The target was an anti-sigma factor antagonist from Streptomyces, and the binder was a helical miniprotein of 73 residues.

Target sequence: MAAEDAPVPEAAAGPEHGGPYVVRVSGDMDLDHAAELRATLAEALAQAPEGAEIIVDLRNSSFCDSSGLNTLLDARRQALQAGHVLRLAAPSHQLLRLLELTGSSGSFPLDAAVPG

Starting binder sequence: NVRKELEKILKKIFKKFNKVEDPEFRRLVRKIRKSMLELIENIDEGADEEVIFKMFEFFFEELYEHYREFQRQ

Backbone model:
């Protein structure tokens, strides 16, 4: 995941210009990928400017199970402890249904797409 | 015993879907089976029985939806 002045996916485009810090997730959010997802989200928390909103861009992630959901919820908790709001952009219909099923719909502000 | 009932249901469901030869569908079957087994393993760790059955229904519906898409091809 390159953070330099490369074009998309430039994760650092947001806070430098008053926008949120964007993290792009590709692939399944499940047990097999939970460690990679957790590391990606932890890096975003470490790099995000103090108080910045963090947007997890999910347009390329179409499958989530309980391991993936738990990883997202853990990241939310850690973000709150660090003073960040963690938002989900472009969540799959499957993820939206999983959030509703588990009573977690209110855990994340949602966006249809990454702003800006 | 909810665990045993869910394991029986899982076996019945996946015997049916394991007969489909499409590689993408078979990959989805393996993914969903793994996700449902994980739920079963954690059932005694405080998960609400109602939530567990809802999650079974959720993953079964996703699998069935993709099965229908495969049938249309």
């Amino acid at each position: 995941m390159a953070a330099e002045d490369a074009p998309v996916p430039e994760a650092a485009a947001g806070p430098e210009h008053g926008g949120p810090y964007v993290v792009r997730v590709s692939g399944d959010m499940d047990l097999d990928h939970a460690a990679e997802l957790r590391a990606t989200l932890a890096e975003a928390l470490a790099q995000a400017p103090e108080g910045a909103e963090i947007i997890v861009d999910l347009r390329n992630s179409s499958f989530c199970d309980s391991s993936g959901l738990n990883t997202l919820l853990d990241a939310r908790r850690q973000a709150l402890q660090a003073g960040h709001v963690l938002r989900l952009a472009a969540p799959s219909h499957q993820l939206l249904r999983l959030l509703e099923l588990t009573g977690s719909s209110g855990s994340f502000p949602l966006d249809a797409a990454v702003p800006g | 015993n909810v665990r045993k009932e869910l394991e029986k249901i899982l076996k019945k469901i996946f015997k049916k879907f394991n007969k489909v030869e499409d590689p993408e569908f078979r990959r989805l079957v393996r993914k969903i089976r793994k996700s449902m087994l994980e739920l079963i393993e954690n059932i005694d760790e405080g998960a609400d029985e109602e939530v567990i059955f809802k999650m079974f229904e959720f993953f079964f519906e996703e699998l069935y939806e993709h099965y229908r898409e495969f049938q249309r091809q």

The site comprised the target's helical residues L31, D32, S66, S67, N70, Q94, R97, L98, L101 and T102, together with loop residues D28, D30, F63, C64 and D65. The binder faced it with its second and third helices. Nothing was measured at the bench: all structures and all effects on binding were computed. Each round introduced mutations into the best design so far, called the template, and was judged against it.

## Round 1: K34R+E38Q

In the binder's second helix, K34 formed a salt bridge with target D32. E38 lay against target L31 and hydrogen-bonded to S67, with its negative charge near that of D65.

K34R+E38Q was expected to weaken binding, and the starting design remained the template. The variant could not be placed reliably on the target, so its contacts were unknown. Both mutations looked conservative, and neither could be blamed alone.

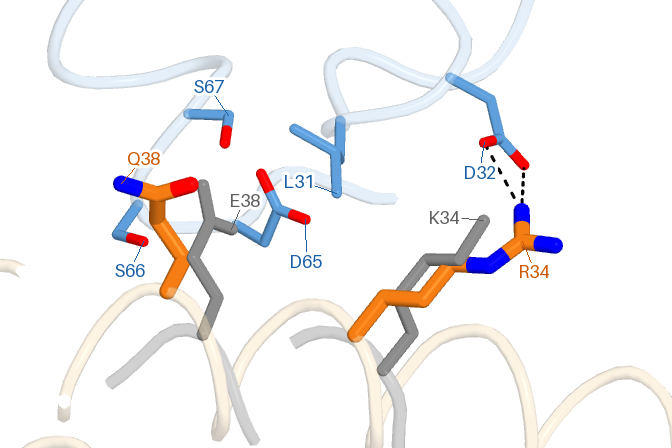
E38Q and K34R near target L31, D32, D65, S66 and S67, with old side chains in gray, new ones in orange and target residues in blue. In every panel, a dashed line is a polar contact in that particular model; the text goes by what most predictions agree on, which may be fewer bonds.

## Round 2: E61D+E62T

In the third helix, binder E61 made a salt bridge with target R97, while E62 only grazed target F63 and Q94.

The predicted verdict on E61D+E62T was greatly reduced binding, and the pair was dropped. No dependable complex emerged. Aspartate and threonine are both shorter than glutamate and less favorable in a helix, so adjacent mutations to them may have cost both reach and helical stability.

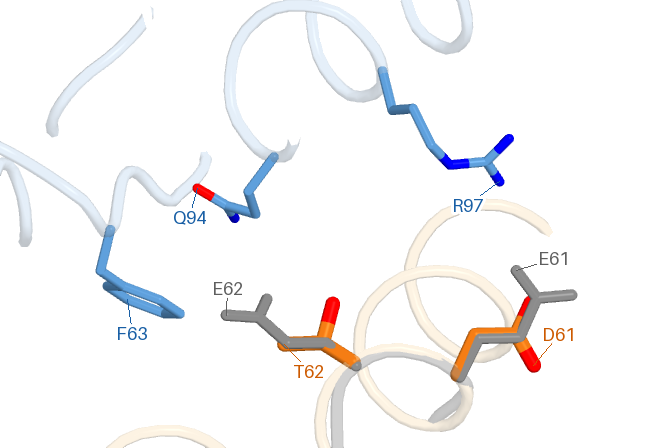
E62T and E61D beside target F63, Q94 and R97.

## Round 3: K12E+E38N

Binder K12, in the first helix, had no lasting contact with the target. E38 touched target L31 and S67 and sat close to the acidic D65.

Under K12E+E38N, predicted affinity went up, and this variant became the template. N38 kept the packing on L31 and the hydrogen bond to S67 without bringing a like charge to D65. Elsewhere, binder L28 now touched target F63, and K34 rested against target D32. Relief of repulsion by a short, neutral amide was a plausible cause, although K12E, which made no contact, was not tested separately.

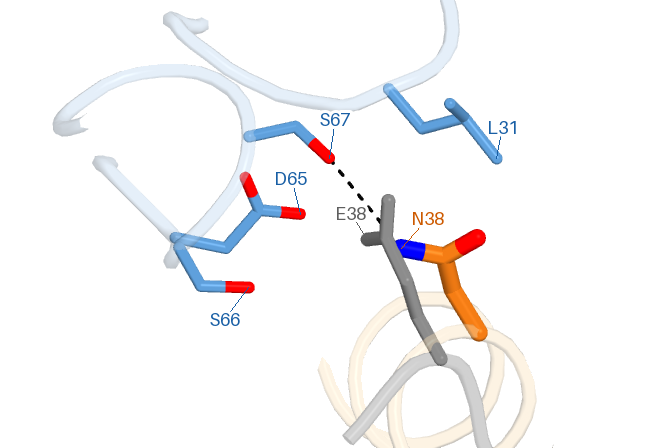
E38N with target L31, D65, S66 and S67.

## Round 4: K34R+S35R

Binder K34 packed against target D32 and paired with its charge. Its neighbor S35 sat against target D65 and hydrogen-bonded to it.

Versus the template, K34R+S35R was predicted to bind far worse and was discarded. Its position on the target was uncertain. Arginine might seem a natural partner for D65, but a serine already touching the target probably left little room for so long a side chain. K34R, shared with round 1, may also have contributed.

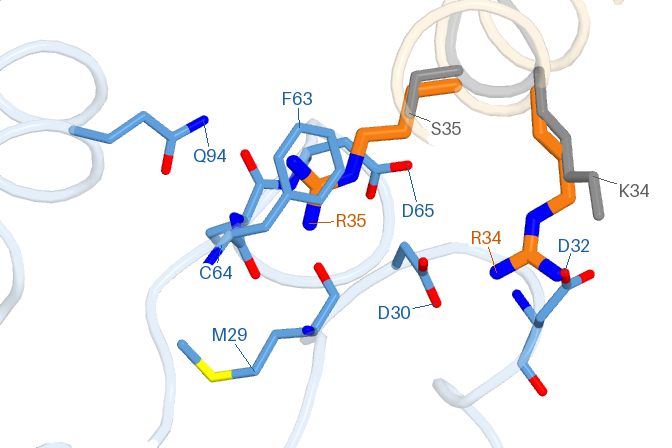
S35R and K34R laid onto the template's pose, near target D30, D32, F63, C64 and D65.

## Round 5: E62Y

In the template, binder E62 lay against target Q94 and formed a hydrogen bond with it.

Ranked by predicted binding, E62Y underperformed the template and was not kept. Y62 packed against target F63 and Q94 but made no hydrogen bond. Binder M55 picked up contacts with target S66 and T102, while L28 lost F63. The bulky ring may have disturbed the fit around F63; in any case, new contacts did not guarantee a better design.

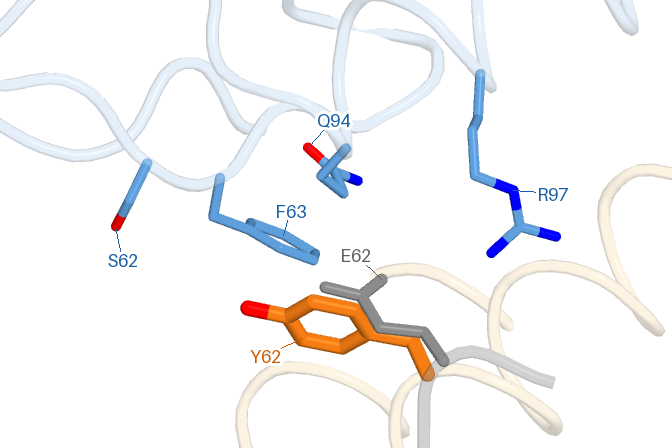
E62Y among target S62, F63, Q94 and R97.

## Round 6: S35A+F59Y+H66A

Binder S35 hydrogen-bonded to target D65, and F59, in the third helix, packed against target F63 and D65. Binder H66 had no regular partner on the target.

S35A+F59Y+H66A was expected to weaken binding, so the template stood. A35 still touched D65 but could not form the hydrogen bond. Y59 kept D65 and hydrogen-bonded to the backbone of target S66, but lost F63. Trading aromatic packing for a polar contact may have been a poor exchange, though the mutations were not separated here.

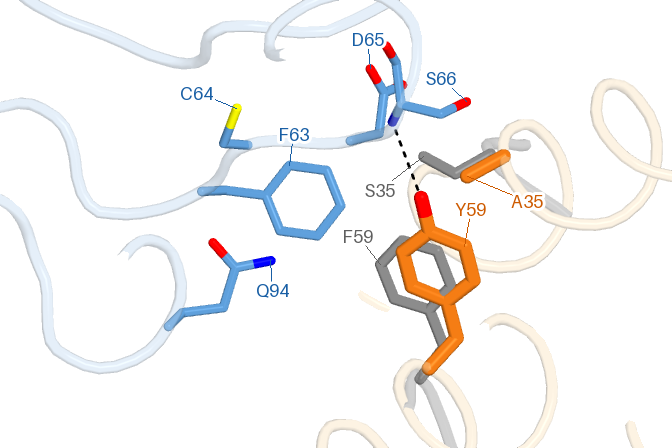
F59Y and S35A with target F63, C64, D65, S66 and Q94.

## Round 7: N42E+Y64K

Neither N42, in the binder's second helix, nor Y64, in its third, touched the target consistently.

The computed verdict on N42E+Y64K was improved binding, and both mutations entered the template. E42 hydrogen-bonded to target S66, presumably helped by its greater length, while K64 made no steady contact. Binder M55 gained packing on target S66 and T102. The gain came despite the loss of binder L28's contact with target F63 and of E61's salt bridge with target R97, which suggested that neither was essential. The new hydrogen bond was the most visible explanation, but Y64K could have acted through the fold.

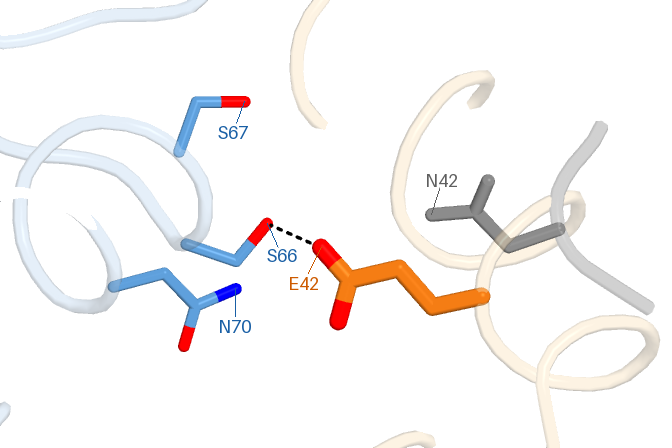
N42E near target S66, S67 and N70.

## Round 8: K34F+S35R+F58H

Binder K34 and S35 engaged target D32 and D65, respectively. F58, in the third helix, lay across target Q94, R97, L98 and L101.

Under K34F+S35R+F58H, modelled affinity fell sharply, and the set was rejected. No reliable binding mode was found. Each mutation had a plausible cost: phenylalanine could not form the salt bridge, arginine again put bulk at position 35, and histidine offered the target's leucines a smaller, more polar ring.

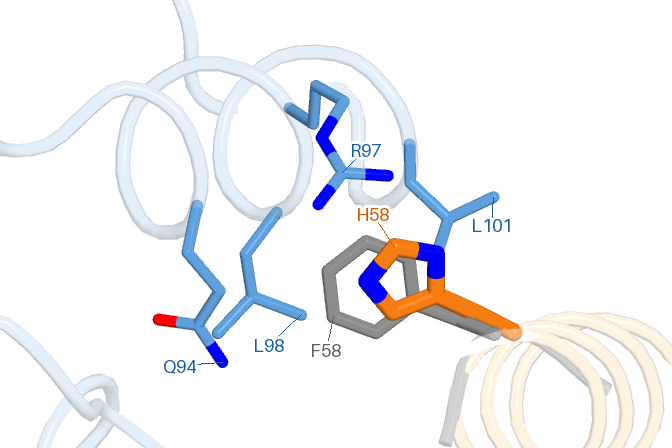
F58H laid onto the template's pose, against target Q94, R97, L98 and L101.

## Round 9: S35Y+K54V+F58R

Binder S35 bonded to target D65. K54 rested on target L101, next to the surface from Q94 to L101 that F58 covered.

Versus the template, S35Y+K54V+F58R was predicted to bind much worse and was set aside. Again the complex could not be modelled with confidence. Tyrosine probably crowded position 35, and R58 would have brought a positive charge to the target's leucines and to R97. The share of each mutation remained unknown.

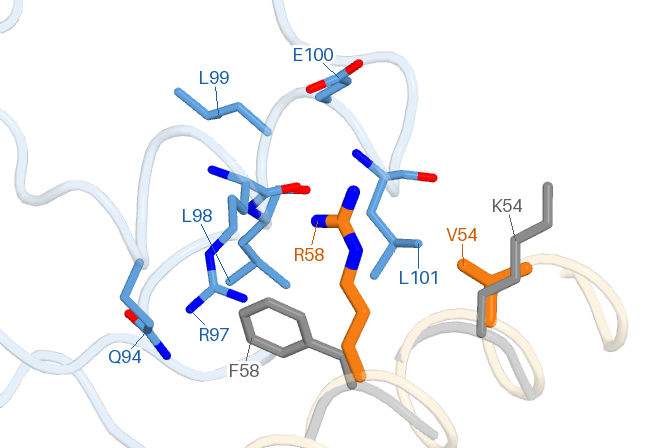
F58R and K54V laid onto the template's pose, near target Q94, R97, L98 and L101.

## Round 10: L28F

Binder L28, in the second helix, had touched target F63 in an earlier design but made no stable contact in this template.

In the predicted ranking, L28F outperformed the template and replaced it. F28 made no stable contact either, and the only addition was packing of binder E62 on target Q94. Although this mutation was isolated, the contacts did not clearly explain its benefit. The larger ring may have improved packing within the binder.

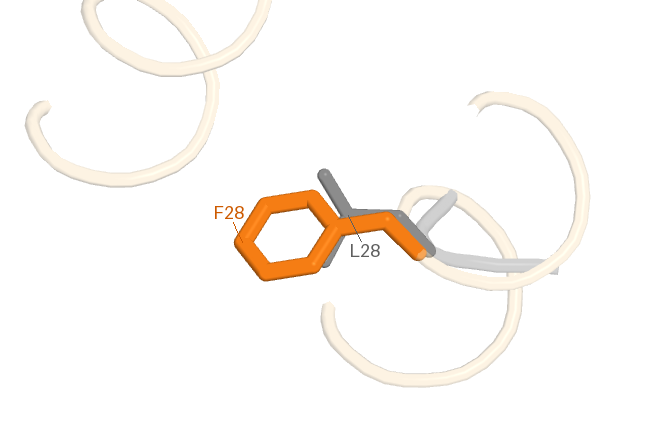
L28F, with no target residue close enough to be drawn.

## Round 11: K34N+K54I+M55F

Binder K34 was paired with target D32. In the third helix, K54 touched target L101, and M55 touched target S66 and T102.

K34N+K54I+M55F was expected to weaken binding and went no further. N34 scarcely reached D32, and the salt bridge was gone. I54 retained L101, and F55 added target L98 to its partners, but binder E62 lost its hydrogen bond to target Q94. The missing charge pair was one likely cost; a rigid ring in place of flexible methionine may have been another.

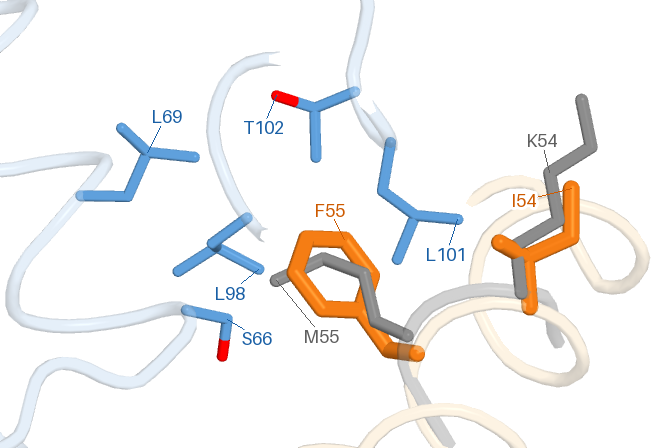
M55F and K54I with target S66, L69, L98, L101 and T102.

## Round 12: R30E

Binder R30 belonged to the second helix but had no persistent contact with the target.

The predicted verdict on R30E was essentially unchanged binding, and the template kept its arginine. E30 likewise stayed out of the interface. Even a charge reversal was tolerated here, probably because the side chain was too far from the target's acidic residues to matter.

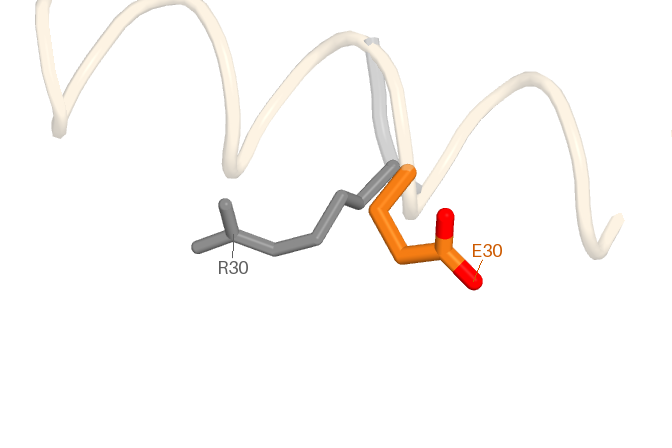
R30E, with no target residue near enough to appear.

## Round 13: F14L+V29A+E62L

Binder F14, in the first helix, and V29, in the second, lay outside the interface. E62 packed against target Q94 and hydrogen-bonded to it.

Under F14L+V29A+E62L, computed affinity went up, and all three mutations were carried forward. L14 and A29 remained out of contact. L62 kept the packing on Q94 without the hydrogen bond, and binder E65 formed a salt bridge with target R97. That hydrogen bond was evidently dispensable. Leucine, smaller than tyrosine and better suited to a helix than threonine, may have fitted this position well, although the other two mutations could have contributed from within the binder.

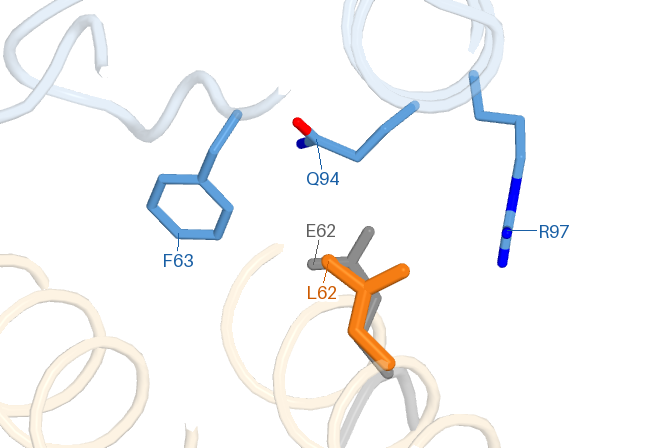
E62L beside target F63, Q94 and R97.

## Round 14: K54V+M55L+F59W

Binder K54 touched target L101. M55 now packed against target S66, L98 and T102, and F59 against target F63 and D65.

Versus the template, K54V+M55L+F59W was predicted to bind worse and was not adopted. V54 kept L101, but L55 traded methionine's partners for L101 alone. W59 added target Q94, and binder F28 reached target F63. Meanwhile, binder N38 and E42 lost their hydrogen bonds to target S66, and F58 lost Q94. The wider indole and the shorter, branched leucine may together have shifted the binder on the site.

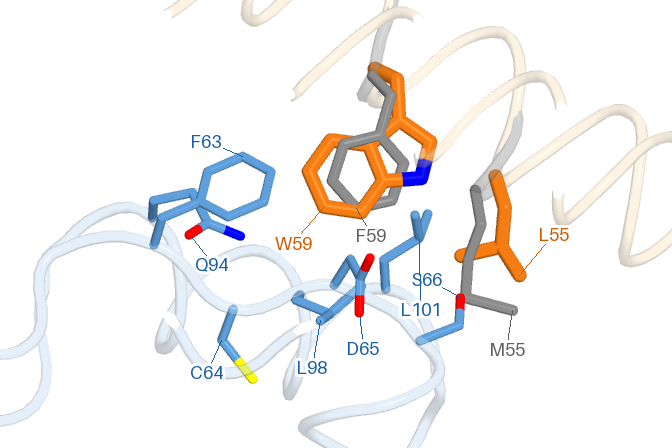
F59W and M55L with target F63, D65, S66, Q94, L98 and L101.

## Round 15: R27A+L37N+E41V

Binder R27, L37 and E41 all lay in the second helix, and none engaged the target steadily.

R27A+L37N+E41V roughly matched the template in predicted binding, and the template was retained. None of the new side chains made a lasting contact. As with position 30, distance from the interface probably explained the tolerance.

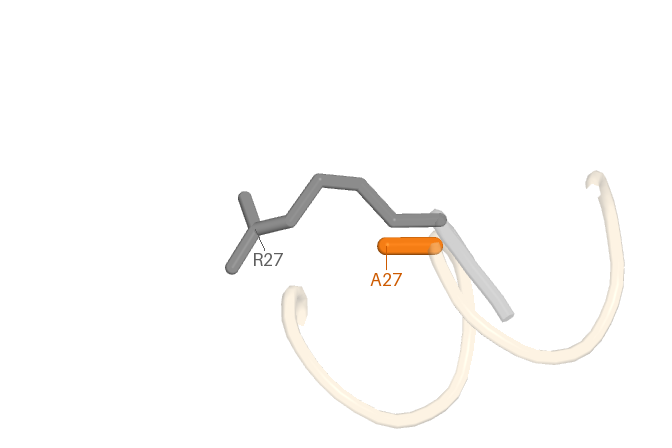
R27A, with no target residue within drawing range.

## Round 16: S35A+E41V

Binder S35 packed against target D65 and hydrogen-bonded to it, whereas E41 had no partner on the target.

S35A+E41V was expected to leave binding about as it was, and neither mutation was kept. A35 preserved the packing without the hydrogen bond, and binder F28 came into contact with target F63. Set beside the arginine and tyrosine variants, this suggested that small size mattered more at position 35 than the hydroxyl. It also pointed to F59Y or H66A as the likelier source of the loss in round 6.

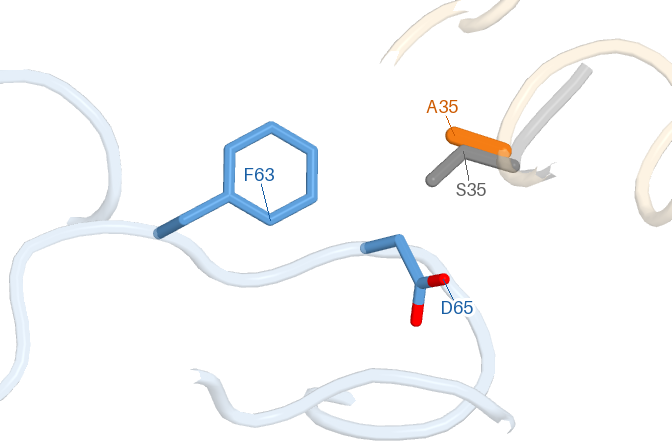
S35A next to target F63 and D65.

## Round 17: N38Q+F59V

Binder N38 packed against target L31 and hydrogen-bonded to S66 and S67. F59 lay against target F63 and D65.

The modelled verdict on N38Q+F59V was severely reduced binding, and the pair was rejected. Q38 only brushed its former partners, V59 made no steady contact, and binder M55 lost target L98. Valine was probably too small to replace the ring, and glutamine's extra methylene may have misplaced the amide. Glutamine at position 38 had also accompanied the loss in round 1, but was never tested alone.

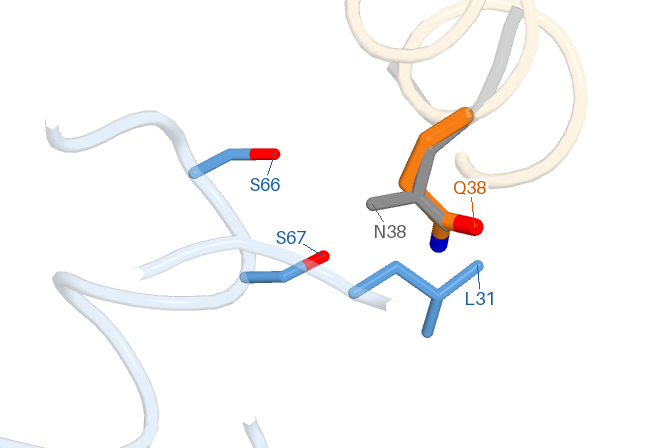
N38Q with target L31, S66 and S67.

## The final design

The best design was the one from round 13, carrying K12E+F14L+L28F+V29A+E38N+N42E+E62L+Y64K. It was predicted to bind far better than the starting design, with a confidently modelled interface.

Final binder sequence: NVRKELEKILKEILKKFNKVEDPEFRRFARKIRKSMLNLIEEIDEGADEEVIFKMFEFFFELLKEHYREFQRQ

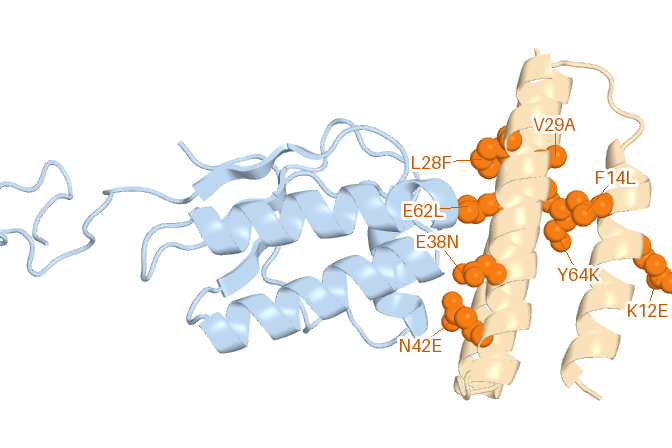
The whole final complex, with the target in pale blue, the binder in pale orange and side chains that differ from the start as orange spheres.

## What the predictions favored

On the binder's third helix, the predictions favored a nonpolar core: F58 across target Q94, R97, L98 and L101, F59 on target F63 and D65, and flexible M55 against target S66, L98 and T102. Every variant that replaced one of these fared worse, though always alongside other mutations. At the edges of this core, binder K54 touched target L101, L62 packed on Q94, and E65 paired with R97.

On the second helix, they favored lysines at positions 31 and 34 facing target D28 and D32, with binder K31 and I32, both untested, packing on target F63. Position 35 called for a small residue, serine or alanine, against target D65. A short neutral amide at 38 and a glutamate at 42 supplied hydrogen bonds to the target's S66 and S67 region. Just outside the interface, phenylalanine was preferred to leucine at binder position 28.

The predictions argued against bulk at position 35, tyrosine at 62, polar or charged replacements for F58, and resizing F59. More tentatively, they disfavored replacing K34 or placing an acid or a longer amide at 38. Binder positions 27, 30, 37 and 41 tolerated the mutations tried but offered no predicted gain.